The target is a CMP/dCMP-type deaminase domain-containing protein from Alphaproteobacteria.

Target sequence: MTDLTDLEREHMRQAVDRALQARKESGKAGIAAAILLDGQEIGRGENEVRLQSDPTKHAEMVALTEAAQKLGTTDLSSCVMISTLQPCEMCLSAMRFAGIKRVIFGATQAKVDGKYFVFPRLTLEDFQSSGEAFDAIGGVFEEELLPLYEDGDE

Starting binder: NKKKSKAEQALERLLKRIREAIQSTAFVIRHQKKKGKLTPELFEKIVAGLGREIERLVRQFLAELAEQ

Every structure and outcome here reflects how a prediction sees the interface, and none is a laboratory measurement.

The first mutant is Q60V, in the binder's second helix. The starting design has no reliable placement on the target, so Q60 has no known partners. The modelled interface improves, and this mutant becomes the incumbent, the best design so far. V60 rests against target E48, perhaps giving the helix a compact nonpolar surface to settle on.

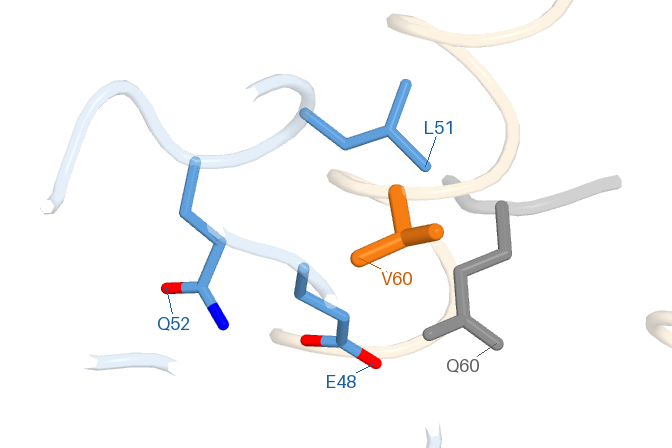
Q60V beside target E48, L51 and Q52, with the old side chain gray, the new one orange and target residues blue. These views use one predicted model apiece and draw its polar contacts as dashes; the description keeps to bonds found in a majority of the models.

E53N, also in helix 2, replaces a glutamate that forms a salt bridge with target K70 but presses against the like-charged E66. The predicted effect is positive, and the substitution is kept. N53 hydrogen-bonds to the backbone of E66, while binder I46 gains contact with K70 and V28 loses it. Relief from repulsion probably outweighs the lost salt bridge.

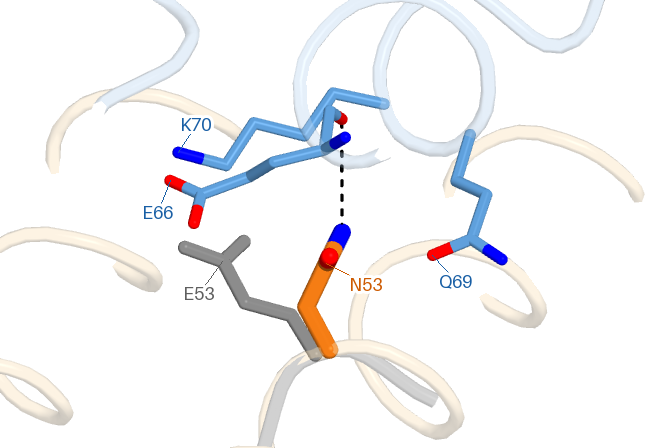
E53N with target E66, Q69 and K70.

In helix 1, E20Y changes a residue salt-bridged to R44 on a target strand. The modelled interface deteriorates sharply. The tyrosine touches R44 and hydrogen-bonds to target E41, but these contacts apparently cannot replace the charge pairing.

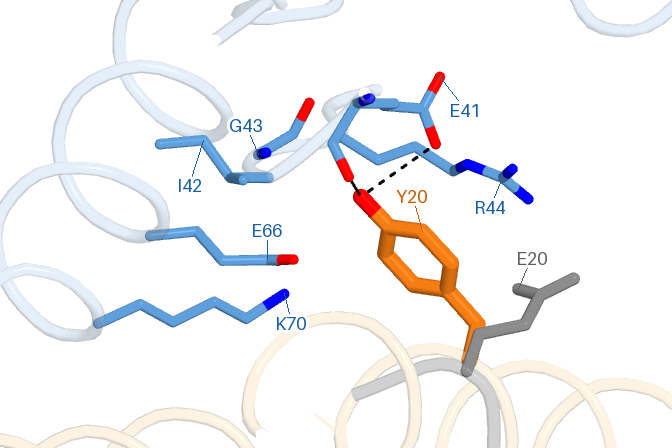
E20Y with target E41, R44 and their neighbors.

Q32D alters a helix 1 glutamine that only grazes target L71. Its predicted effect is negative. The aspartate grazes L71 too, and binder V28 regains target K70, so the contacts do not explain the result.

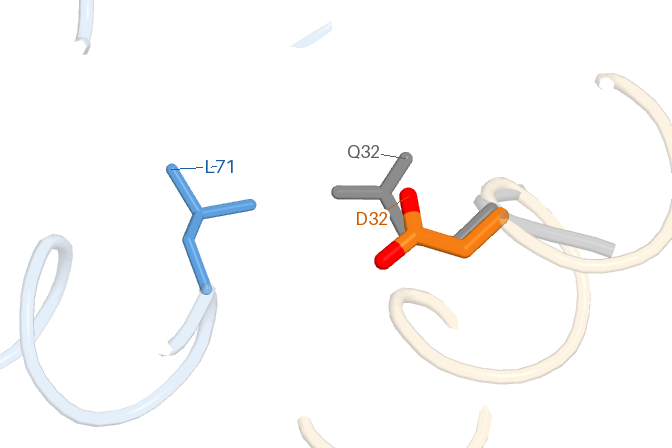
Q32D near target L71.

A21L+L42Q changes both helices. A21 brushes target K70, and L42 lies against G72 in a target loop. The modelled interface improves, making this the incumbent. L21 now meets E66, and Q42 hydrogen-bonds to the backbone of L71. Elsewhere, binder V28 picks up K70, I46 leaves it, and F27 leaves target L37. Fuller packing or the added hydrogen bond could be responsible, but the pair does not separate them.

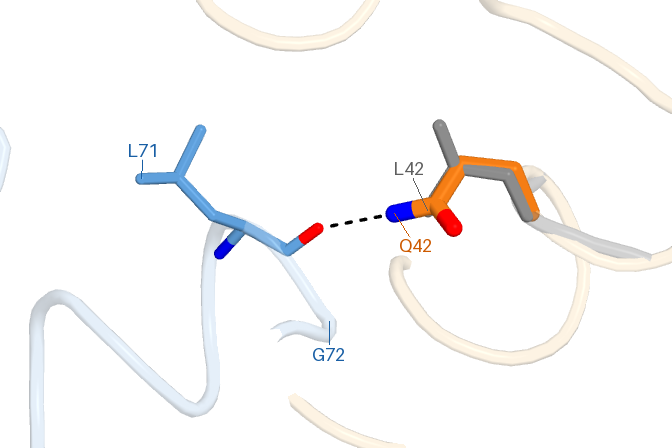
L42Q beside target L71 and G72.

Next comes S24T+F43K+V47L. In helix 1, S24 touches and hydrogen-bonds to target K70; F43 and V47, in helix 2, have no lasting target partners. The predicted effect is positive, and all three are carried forward. T24 keeps the serine's interactions, K43 and L47 remain without partners, and binder H31 gains contact with target D38. The benefit may come from how the helices sit together, though no single substitution can be credited.

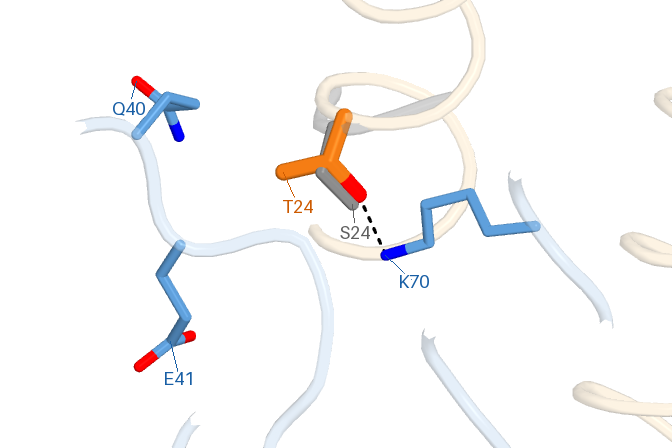
S24T with target Q40, E41 and K70.

V60L enlarges a valine that now touches both target E48 and L51. The modelled interface deteriorates. Leucine keeps both partners, but binder A63 and E64 lose L51, suggesting that the longer side chain holds this end of helix 2 away from the target.

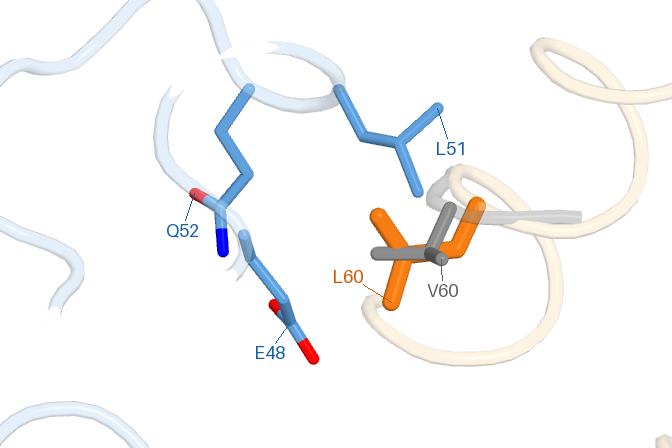
V60L with target E48, L51 and Q52.

K45A+I46A shortens adjacent helix 2 residues that lie against target G72 and L71, respectively. Here the predicted effect is negative. A45 still reaches G72, but A46 only skims Q69, K70 and G72. Although binder Q32 moves against L71, losing the isoleucine's hydrophobic contact is a plausible cost; the lysine may matter too.

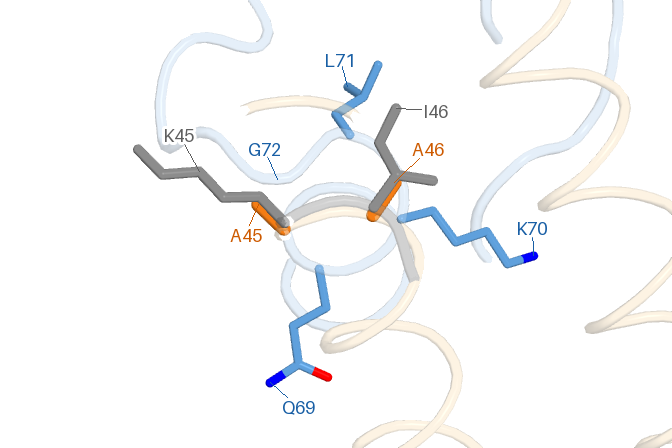
K45A+I46A near target Q69, K70, L71 and G72.

R56G+E67Q changes two charged residues of helix 2: R56 forms salt bridges with target E48 and E66, and E67 forms one with R50. The modelled interface deteriorates. G56 has no stable partner, Q67 just brushes L51, and binder V60 loses E48. The missing charge pairs are the likely cause, and glycine may also loosen the helix.

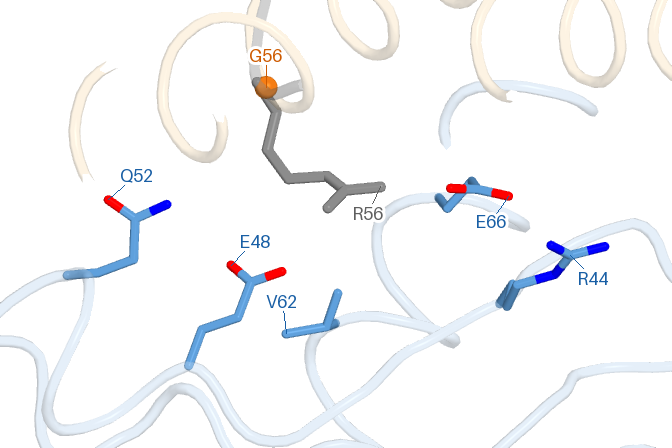
R56G with target E48, E66 and nearby residues.

Q42R+I46T+E64Q spans helix 2. Q42 hydrogen-bonds to the backbone of target L71, I46 touches that same leucine, and E64 touches L51. The predicted effect is neutral, so the incumbent stays. R42 lies against G72, Q64 keeps L51, and both T46 and binder Q32 bond to the target backbone around L71. These new hydrogen bonds may offset losses that include binder H31 leaving D38 and V60 leaving L51.

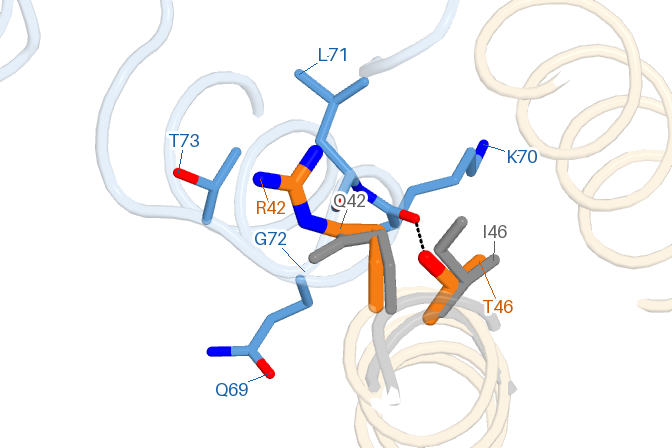
Q42R+I46T beside target K70, L71 and G72.

L21I reshapes the helix 1 leucine resting on target E66. The modelled interface is essentially unchanged, and the incumbent stands. Isoleucine makes the same contact, so the position of the branch seems unimportant.

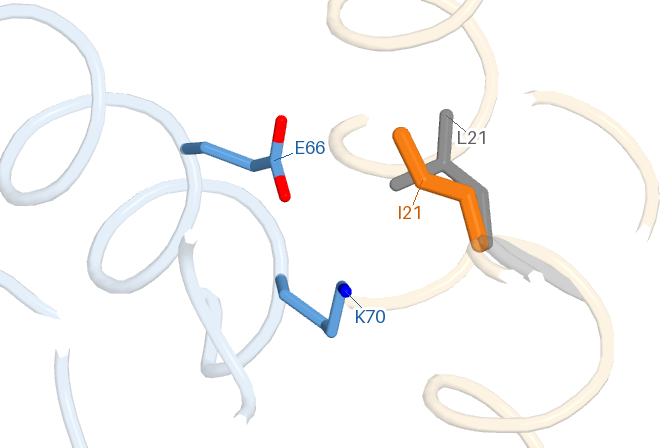
L21I with target E66 and K70.

T24S+N53E restores two starting residues. Binder T24 hydrogen-bonds to target K70, and N53 to the backbone of E66. The predicted effect is strongly negative. S24 retains its bond, whereas E53 touches Q69, loses the backbone bond and puts a negative charge beside E66 again. That repulsion fits the earlier E53N result, although the serine could share the blame.

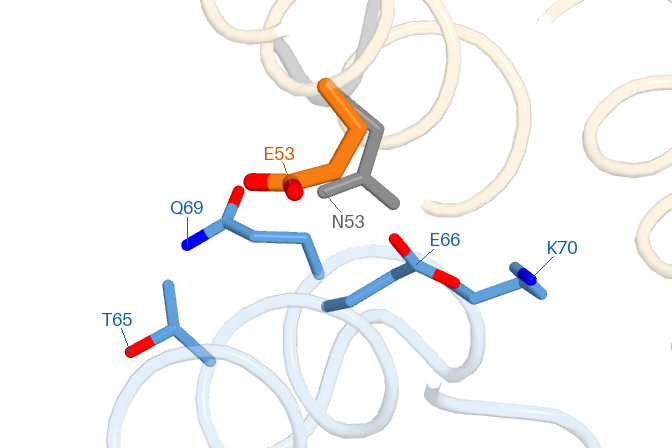
N53E with target T65, E66, Q69 and K70.

I46V trims one carbon from the binder isoleucine that contacts target L71. The modelled interface holds about level, and the substitution is not kept. V46 only grazes Q69, K70 and L71; binder V28 loses target I42, and H31 loses D38. A new hydrogen bond from binder Q32 to the L71 backbone may compensate.

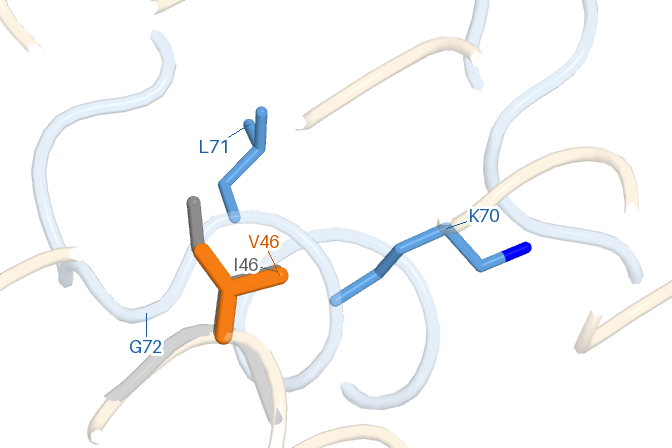
I46V near target K70, L71 and G72.

Late in helix 2, A63W replaces an alanine that sits against target L51. A large deterioration of the modelled interface follows. Tryptophan still touches L51, but binder V60 loses E48. The bulky ring probably prevents the close approach that alanine allows.

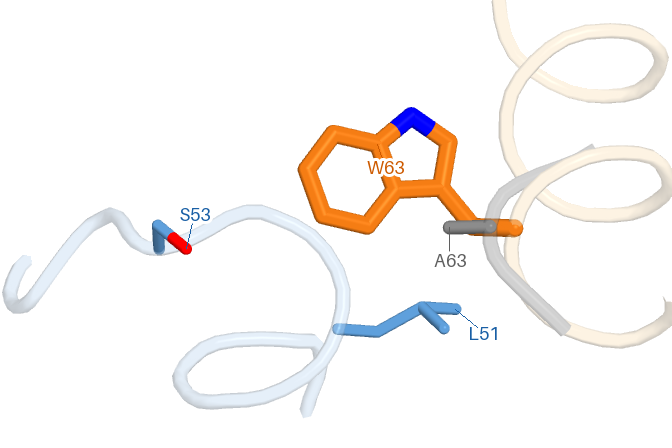
A63W with target L51 and S53.

I46Y puts an aromatic ring in place of the binder isoleucine touching target L71. The predicted effect is negative. Y46 keeps that contact, while binder V28 loses target I42. The ring may be too large here, but valine lost the same contact without penalty, so the explanation is uncertain.

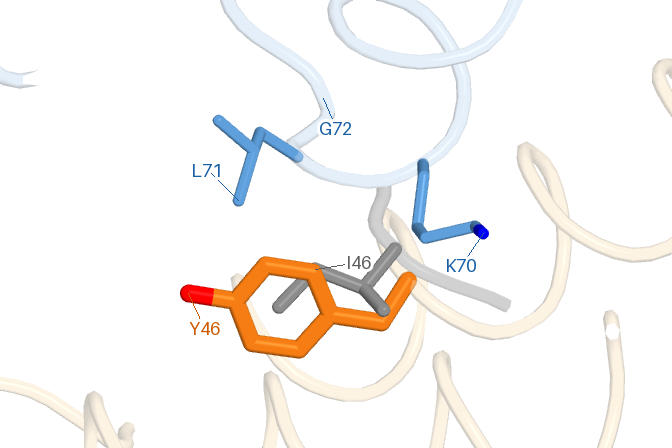
I46Y near target K70, L71 and G72.

L21V shortens the binder's leucine against target E66. The predicted effect is negligible, and leucine stays. V21 makes only glancing contact with E66 and K70, implying that close packing at this position contributes little.

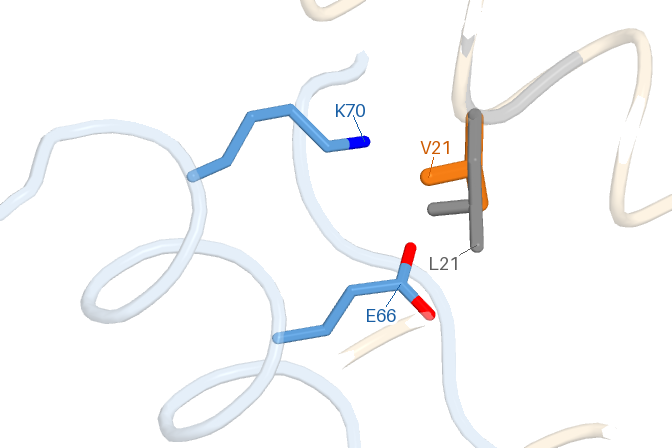
L21V with target E66 and K70.

R17I replaces a helix 1 arginine that forms a salt bridge with target E66 while lying against the like-charged R44. The modelled interface deteriorates severely. I17 finds no lasting partner, and binder K16 also moves away from R44. The long reach to E66 seems worth much more than any relief from repulsion.

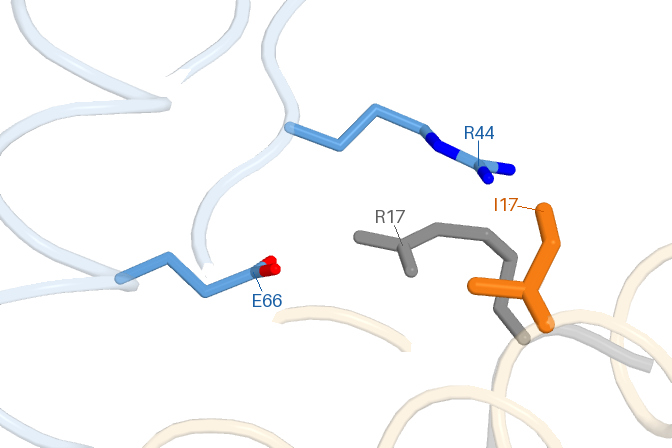
R17I with target R44 and E66.

In T24Y+T25E+R52T, binder T24 starts out hydrogen-bonded to target K70, T25 skims that lysine, and R52, in helix 2, hydrogen-bonds to Q69. The predicted effect is heavily negative. Y24 merely brushes Q40, E41 and K70, E25 has no steady partner, and T52 touches Q69 without bonding. Binder Q32 gains a bond to the L71 backbone, but V28 and H31 lose target I42 and D38. Lost hydrogen bonds and tyrosine's bulk could both contribute.

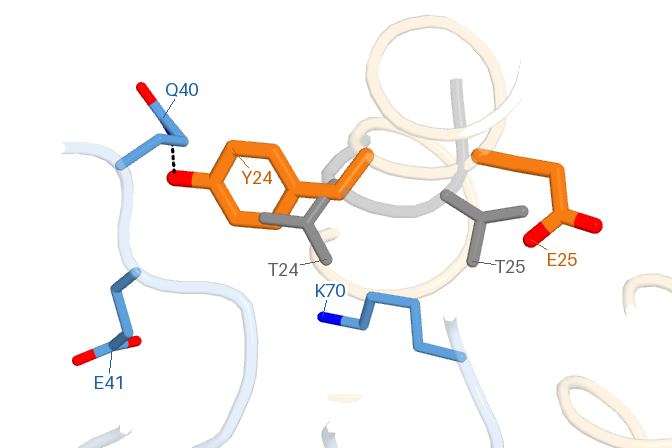
T24Y+T25E with target Q40, E41 and K70.

Q42L+E64Q changes the binder glutamine bonded to the backbone of target L71 and the glutamate touching L51. The modelled interface neither improves nor deteriorates appreciably, leaving the incumbent in place. L42 returns to G72 and Q64 keeps L51, although binder V60 loses it. Neither the hydrogen bond at 42 nor the charge at 64 appears essential.

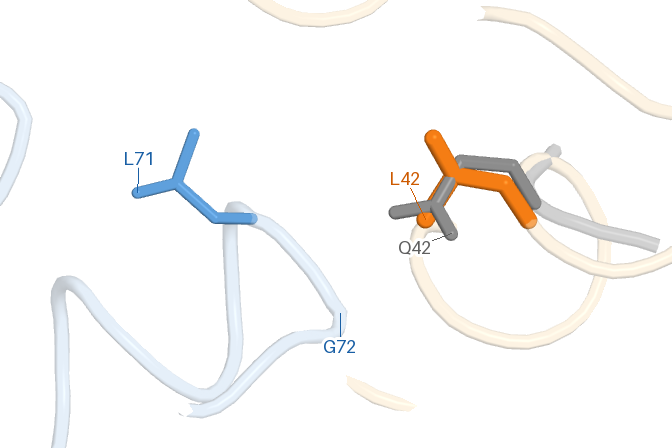
Q42L beside target L71 and G72.

The best design overall carries A21L+S24T+L42Q+F43K+V47L+E53N+Q60V. Its modelled interface is confidently placed and greatly improved over the start.

Final binder: NKKKSKAEQALERLLKRIRELIQTTAFVIRHQKKKGKLTPEQKEKILAGLGRNIERLVRVFLAELAEQ

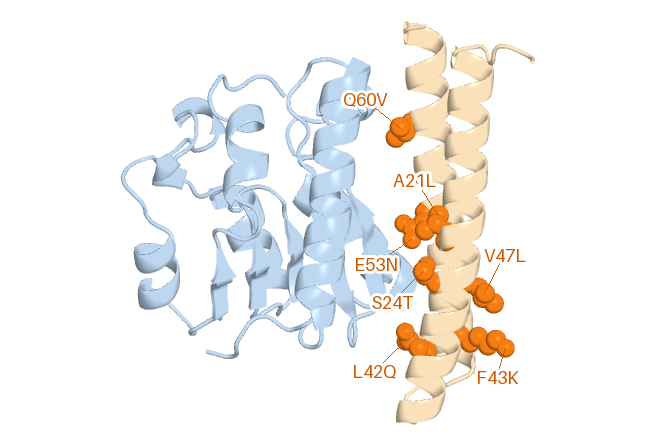
The final complex, with the target pale blue, the binder pale orange and side chains that differ from the start as orange spheres.

The predictions favor a binder that matches this target's charges. The clearest cases are arginine at binder position 17, paired with target E66, and glutamate at 20, paired with R44. Position 53 does better with neutral asparagine, which bonds to the E66 backbone, than with an acid. The predictions also support keeping R56 opposite target E48 and E66, E67 opposite R50, a small hydroxyl side chain at 24 for K70, and R52 for Q69, though these were changed only in combinations.

For packing, they favor modest side chains: valine at binder position 60 and alanine at 63 near target L51, and isoleucine or valine at 46 near L71. Binder F27, V28 and H31 cover the target's surface around D38, Q40 and I42, but were never varied. Positions 21, 42 and 64 tolerate the alternatives tried. The things to avoid are stripping the salt bridges, placing a negative charge beside target E66, aspartate at binder position 32, and extra bulk at 46, 60 or 63.